# Mutations in a nanobody designed against a Caballeronia arvi reductase domain

Target, a reductase C-terminal domain-containing protein from Caballeronia arvi: MAGIPRAGDAVFARTSPEDSGATVLHVRGDLLVGVETINRPRNFLLARTAINRGQRLDVDLFGQGAQPLNAALL

Starting nanobody: QVQLQESGGGLVQPGGSLRLSCAASGFTFPINYMGWFRQAPGKEREFVAASILGTPITNYADSVKGRFTISTDNAKNTVYLQMNSLNSGDTAVYYCAADTKEVIAINNPGWIKYWGQGTQVTVSS

Predicted complex (target, then binder):
Amino acid sequence: MAGIPRAGDAVFARTSPEDSGATVLHVRGDLLVGVETINRPRNFLLARTAINRGQRLDVDLFGQGAQPLNAALL
Amino acid sequence: QVQLQESGGGLVQPGGSLRLSCAASGFTFPINYMGWFRQAPGKEREFVAASILGTPITNYADSVKGRFTISTDNAKNTVYLQMNSLNSGDTAVYYCAADTKEVIAINNPGWIKYWGQGTQVTVSS
């Protein structure tokens, strides 16, 4: 876990059944405030950096399962 | 025909415990998410707990943290909710929720496709 999520934050999960991978993002408004991952170290590092920089998440792009995480970071 | 079947609801005294179960059947794709929501009379359906299947990742509403535990039996496509230290604020219809999508907002009912019929939990005052 990186970041400090709070009650009421939206929690988005992306899963990959092929390797049991998962990326879970915590979002307050459109601000990325938390990340958890399984088997996705690149997503963890990208999201941790985005949280530290106060970056926002395009949740619609993240919701498109084919889109990489970095494409949805603003 | 996809079906989610809840069981284990009932009447319990404050401080008591209940264990809810939800069995999923009829899915042609792997279930990636299972969880629980609840709705009290006159209130909106609210998130309780969720599990991302095949991972140790779980999420809880703050109001139930430390009192409720979600668990799964993946071989049976079944999710459980162990509810301890119940109080009157826990009185509600509890709904099982599931989805097969790769991406979901796990605590937003508008993103979730599959629902059970609900099981009533009543904590007597």
């Amino acid at each position: 876990m990186a970041g400090i999520p709070r009650a009421g934050d939206a929690v988005f999960a992306r899963t990959s059944p092929e390797d049991s991978g998962a990326t879970v993002l915590h979002v307050r408004g459109d601000l990325l405030v938390g990340v958890e991952t399984i088997n996705r170290p690149r997503n963890f590092l990208l999201a941790r950096t985005a949280i530290n920089r106060g970056q926002r998440l395009d949740v619609d792009l993240f919701g498109q399962g084919a889109q990489p995480l970095n494409a949805a970071l603003l | 025909q996809v079906q989610l079947q809840e069981s284990g609801g009932g009447l319990v005294q404050p401080g008591g415990s209940l264990r809810l179960s939800c069995a999923a059947s009829g899915f042609t794709f792997p279930i990636n998410y299972m969880g629980w929501f609840r709705q009290a009379p006159g209130k909106e359906r609210e998130f309780v707990a969720a599990s991302i299947l095949g991972t140790p990742i779980t999420n809880y509403a703050d109001s139930v943290k430390g009192r409720f535990t979600i668990s799964t039996d993946n071989a049976k496509n079944t999710v459980y909710l162990q509810m301890n230290s119940l109080n009157s604020g826990d009185t509600a219809v509890y709904y099982c929720a599931a989805d097969t999508k790769e991406v979901i907002a796990i605590n937003n009912p508008g993103w979730i496709k599959y629902w059970g019929q609900g099981t009533q939990v009543t904590v007597s005052s």

The site centres on the target strand running from A10 to S16, with neighbouring strand residues V24, E36 and I38 and helix residues F62 and G63. The binder's CDR3 runs along the central strand, forming backbone hydrogen bonds, while CDR2 lies beside it. Numbering is sequential along each chain, not by an antibody scheme.

All structures and effects on binding are computed from predicted interfaces, not measured. Each step mutates the incumbent, the best design so far, which stands unless a replacement is stated.

## Step 1: I106W

Binder I106, in CDR3, rests against target V11 and shares a backbone hydrogen bond with it. According to the prediction, I106W makes the binder worse at holding the target. No reliable bound arrangement emerges, perhaps because tryptophan is too bulky beside the paired strands.

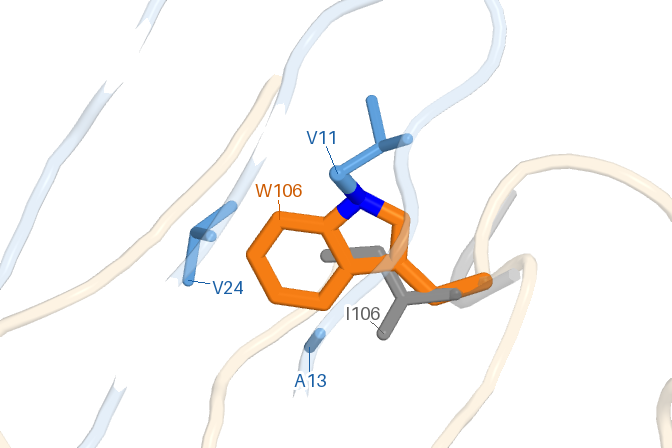
I106W beside target V11, A13 and V24, with the old side chain gray, the new one orange and target residues blue. Dashes in these pictures mark polar contacts in a single prediction; the discussion ignores those that don't recur across predictions.

## Step 2: I57M and N108R

Binder I57, in CDR2, touches target V24 and I38, while N108, in CDR3, has no lasting contact. With both mutations in place, the binder is expected to bind better, and this becomes the incumbent. M57 adds target E36 and T37, and R108 hydrogen-bonds to the backbone of target G8 and lies against A10. Longer reach may help at either position.

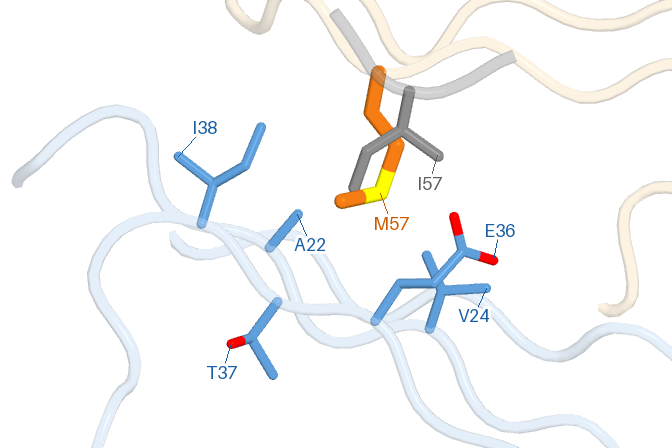
I57M with target A22, V24, E36, T37 and I38.

## Step 3: N107D

Binder N107, in CDR3, hydrogen-bonds to the backbone of target D9 and V11 and touches A10 and V11. Introduced into the incumbent, N107D greatly loosens predicted binding. The bond to D9 disappears. Aspartate lacks the amide's hydrogen-bond donor, and its charge may also repel that acidic target residue.

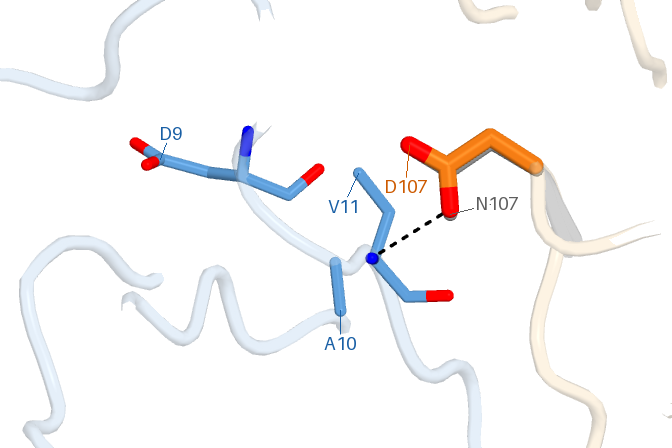
N107D with target D9, A10 and V11.

## Step 4: T55D and I104Y

Binder T55, in CDR2, grazes target S20 to A22 and I38; I104, in CDR3, pairs its backbone with target A13. The computed consequence is much weaker binding. The complex cannot be placed reliably, and either the added charge or the larger ring could be responsible.

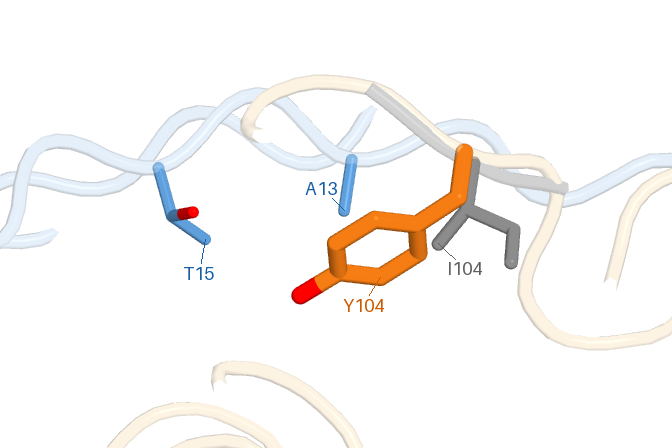
I104Y with target A13 and T15.

## Step 5: V103T and I104P

Binder V103, in CDR3, sits against target R14, F62 and G63, next to the I104 bond with target A13. Per the model, binding after these mutations moves downward. T103 gains a hydrogen bond to R14 and P104 still bonds to A13, but binder E102 loses its backbone pairing with target T15. Proline may distort the strand, though threonine's polarity could also contribute.

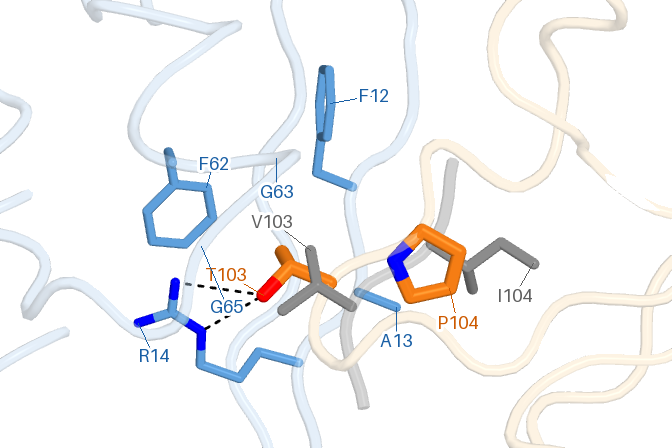
V103T and I104P with target F12, A13, R14, F62, G63 and G65.

## Step 6: R108S

Binder R108 engages target G8 and A10. The prediction has R108S holding the target less well. Serine makes no lasting contact, presumably being too short, which suggests that arginine contributed in step 2.

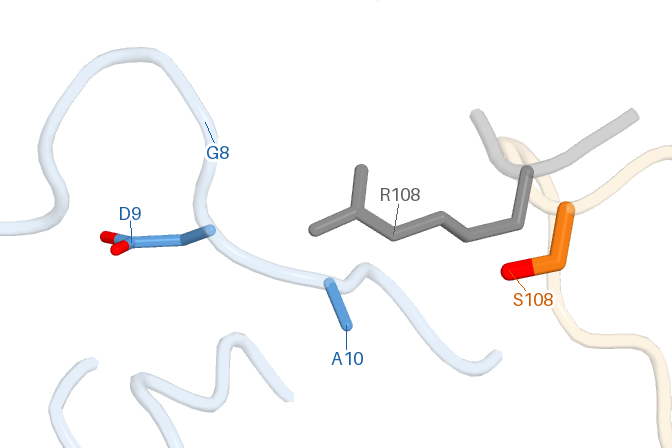
R108S with target G8, D9 and A10.

## Step 7: T55I and P56G

Binder T55 lies lightly on the target, and neighbouring P56 leans on target I38. With these mutations, the binder is expected to bind about the same, so the incumbent stays. G56 leaves I38, I55 only skims target S20 and A22, and binder I52 and M57 shed contacts. New ones, from binder I106 to target A13 and binder W111 to target V59, may compensate.

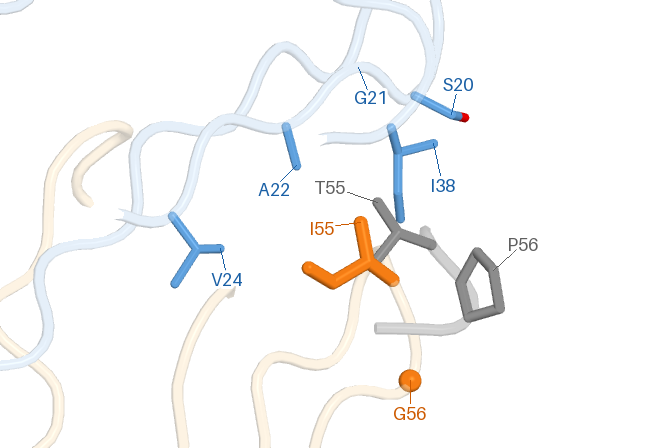
T55I and P56G with target S20, G21, A22, V24 and I38.

## Step 8: I104P and R108Q

Binder I104 pairs with target A13, and R108 reaches target G8 and A10. Together, the mutations sharply loosen modelled binding. No dependable complex results; a strained strand and a shortened side chain at 108 may compound each other.

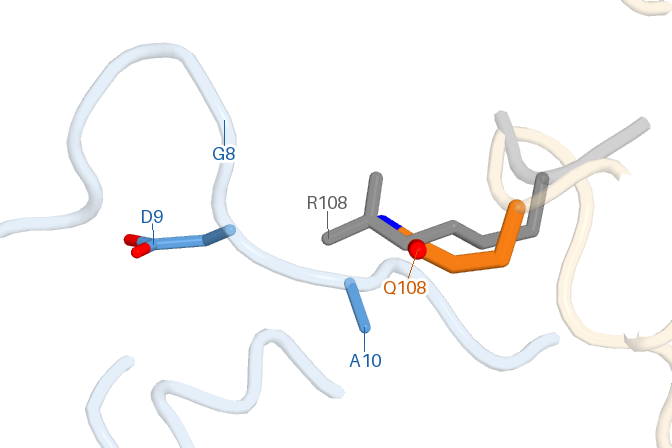
R108Q with target G8, D9 and A10.

## Step 9: N59K and E102R

Binder N59, in CDR2, brushes target V11, H26 and E36, while E102, in CDR3, pairs with the target T15 backbone. The predicted consequence is stronger binding, and this design becomes the incumbent. K59 forms a salt bridge with E36. R102 keeps the pairing, adds another bond to the T15 backbone and reaches target G65. Either gain could explain the result.

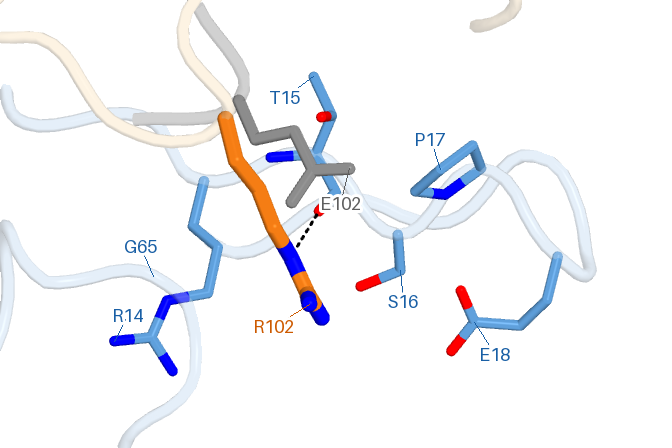
E102R with target R14, T15, S16, P17, E18 and G65.

## Step 10: I104V and N107Y

Binder I104 bonds to the target A13 backbone, and N107 to that of target D9 and V11. Modelled binding falls below the incumbent's. V104 keeps its bond, whereas Y107 retains only a nonpolar contact with V11, making the lost amide the likelier cause.

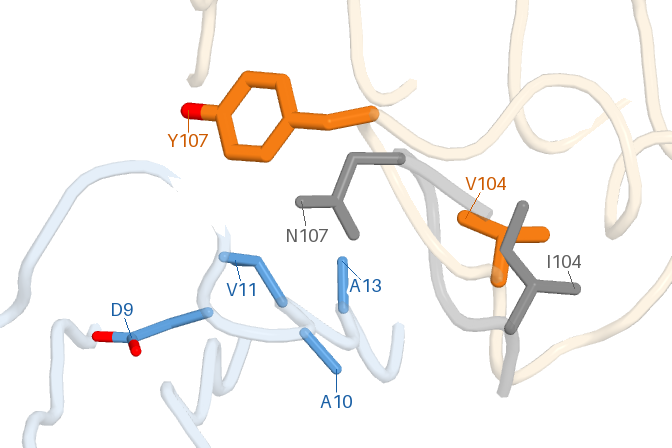
N107Y and I104V with target D9, A10, V11 and A13.

## Step 11: Y33R

Binder Y33, in CDR1, covers target A13 and T15 and hydrogen-bonds to their backbone. According to the prediction, Y33R makes the binder far worse at holding the target. R33 finds no stable contact, and binder N32 leaves T15. A positive charge may be unwelcome so near target R14.

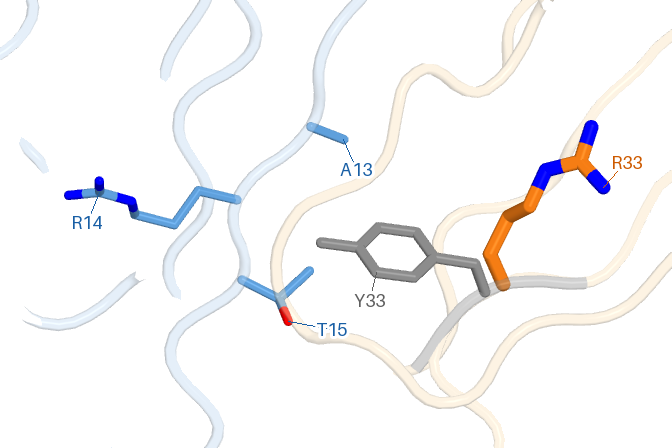
Y33R with target A13, R14 and T15.

## Step 12: Y33I

The same binder tyrosine, lying over target A13 and T15, now becomes isoleucine. With Y33I in place, expected binding is about the same, and Y33 is retained. I33 only grazes those residues, while binder T55 gains target S20. The tyrosine's hydrogen bonds therefore seem dispensable if a sizeable nonpolar side chain remains.

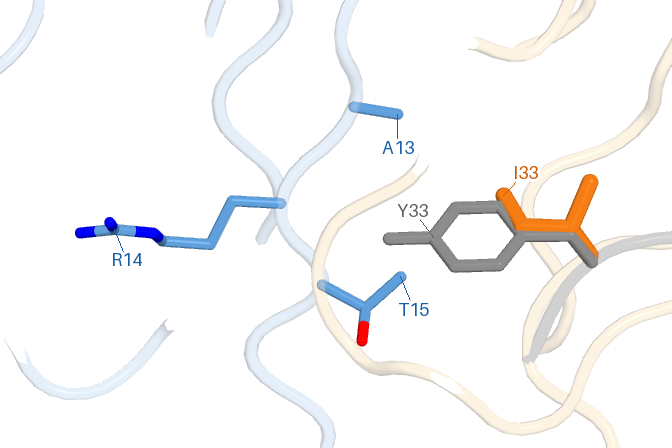
Y33I with target A13, R14 and T15.

## Step 13: I112W

Binder I112, in CDR3, has no lasting target contact. I112W greatly tightens predicted binding and is carried forward. W112 has no such contact either, but binder T55, R102 and I106 gain target G21, T15 and A13, respectively, as binder I52 leaves A13. Tryptophan may brace the loop, although the contacts do not establish why the gain is so large.

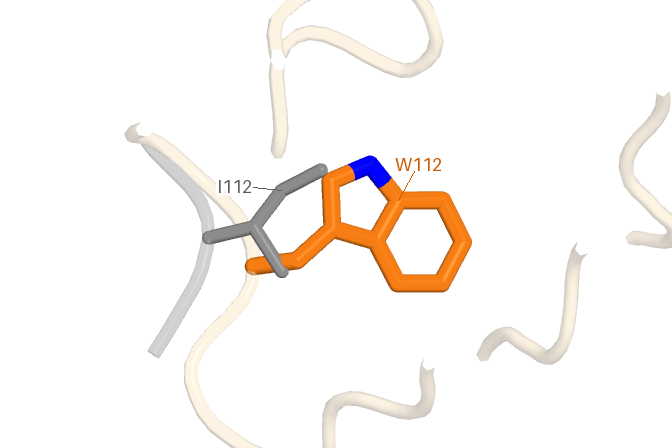
I112W, with no target residue close enough to be drawn.

## Step 14: M57A and N107Y

Binder M57 spans target V24, E36, T37 and I38, and N107 bonds to target D9 and V11. The computed consequence is greatly weakened binding. A57 just brushes I38, Y107 touches only V11, and binder R108 loses its contacts. The damage is probably shared between CDR2 and CDR3.

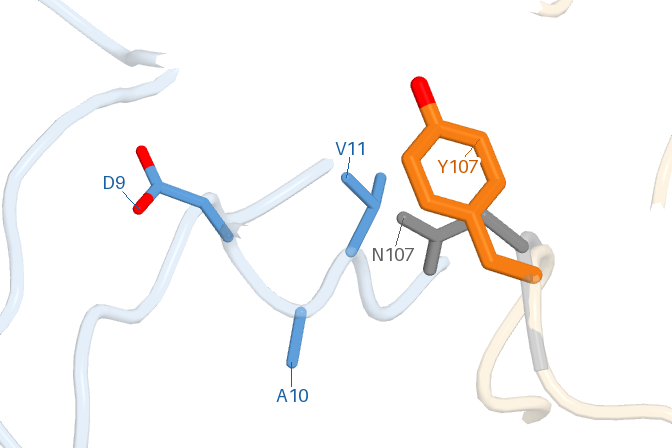
N107Y with target D9, A10 and V11.

## Step 15: N32Y and I52P

Binder N32, in CDR1, touches target T15, and I52, in CDR2, now rests on target A22. Per the model, binding declines. Y32 adds target P17, but P52 leaves A22, and binder T55 and R102 lose target G21 and R14, respectively. Proline may reshape CDR2, though neither mutation is tested alone.

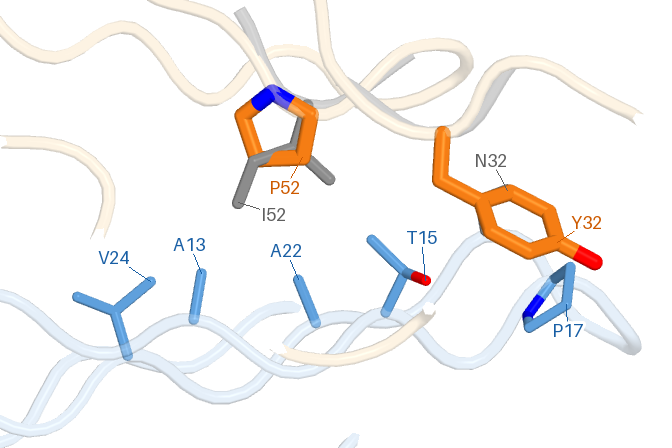
I52P and N32Y with target A13, T15, P17, A22 and V24.

## Step 16: N107V

Binder N107 again holds the backbone of target D9 and V11. N107V is predicted to worsen the hold on the target. Valine, unable to form side-chain hydrogen bonds, touches only V11, and binder R108 releases target G8 and A10. The asparagine apparently positions its neighbour too.

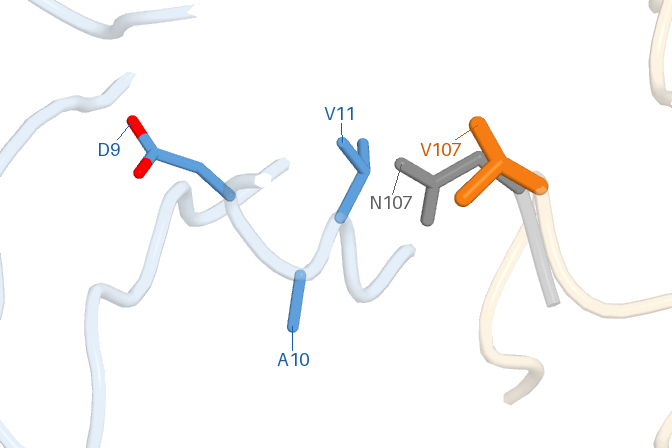
N107V with target D9, A10 and V11.

## Step 17: K59R and A105L

Binder K59 forms the salt bridge with target E36, and A105, in CDR3, faces target F12. With both mutations in place, the binder is expected to bind worse. R59 keeps the bridge and adds a hydrogen bond to target H26; L105 spreads onto target A10 and V11. Binder R108 loses A10, so leucine may crowd it, but the added contacts leave the decline only partly explained.

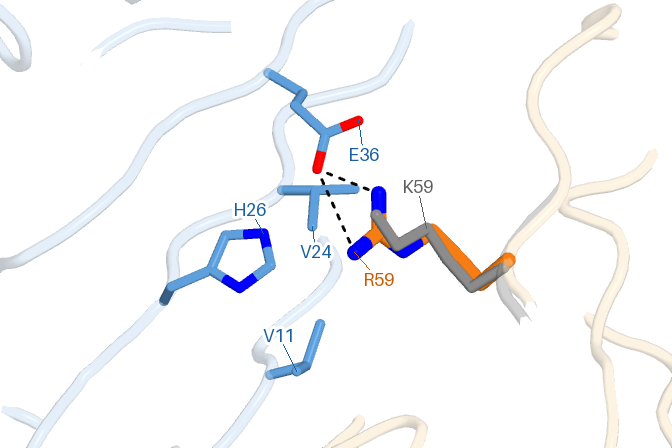
K59R with target V11, V24, H26 and E36.

## Step 18: Y33S

Binder Y33 rests on target A13 and bonds to the backbone of A13 and T15. Y33S loosens modelled binding. S33 only skims T15, and CDR2 contacts shift, with binder I52 moving onto A13 and T15. Given the tolerance of isoleucine, lost nonpolar bulk is a plausible cause.

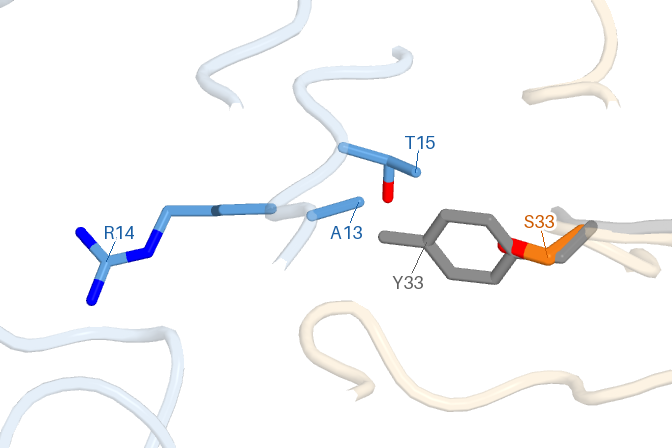
Y33S with target A13, R14 and T15.

## The final design

The best design comes from step 13 and carries I57M, N59K, E102R, N108R and I112W. It is predicted to bind far better than the start, with a confidently modelled interface.

Final sequence: QVQLQESGGGLVQPGGSLRLSCAASGFTFPINYMGWFRQAPGKEREFVAASILGTPMTKYADSVKGRFTISTDNAKNTVYLQMNSLNSGDTAVYYCAADTKRVIAINRPGWWKYWGQGTQVTVSS

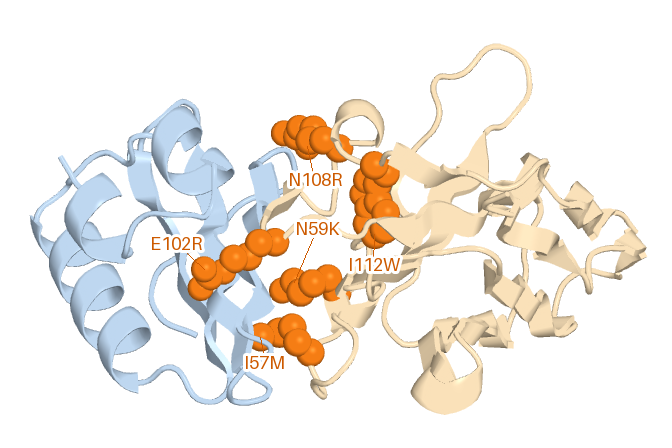
The final complex, with the target pale blue, the binder pale orange and side chains that differ from the start as orange spheres.

## What the target wants from a binder

The predictions favor a CDR3 whose backbone at 102, 104 and 106 pairs with target T15, A13 and V11. Along it, they favor nonpolar V103 against target R14, F62 and G63, small A105 facing target F12, and asparagine at 107 for the target D9 and V11 backbone. Long arginines suit 108, reaching target G8, and apparently 102. Tryptophan is strongly favored at 112, seemingly through an indirect effect.

Elsewhere on the binder, the models favor methionine at 57 across target V24 and I38, lysine at 59 opposite target E36, and an uncharged, sizeable residue at 33, although the evidence for 57 and 59 comes from paired mutations.

They disfavor replacing binder N107, shortening R108, tryptophan at 106, and arginine or serine at 33. Proline at 52 or 104 and added bulk at 104 or 105 also warrant caution, though each appears only alongside another mutation.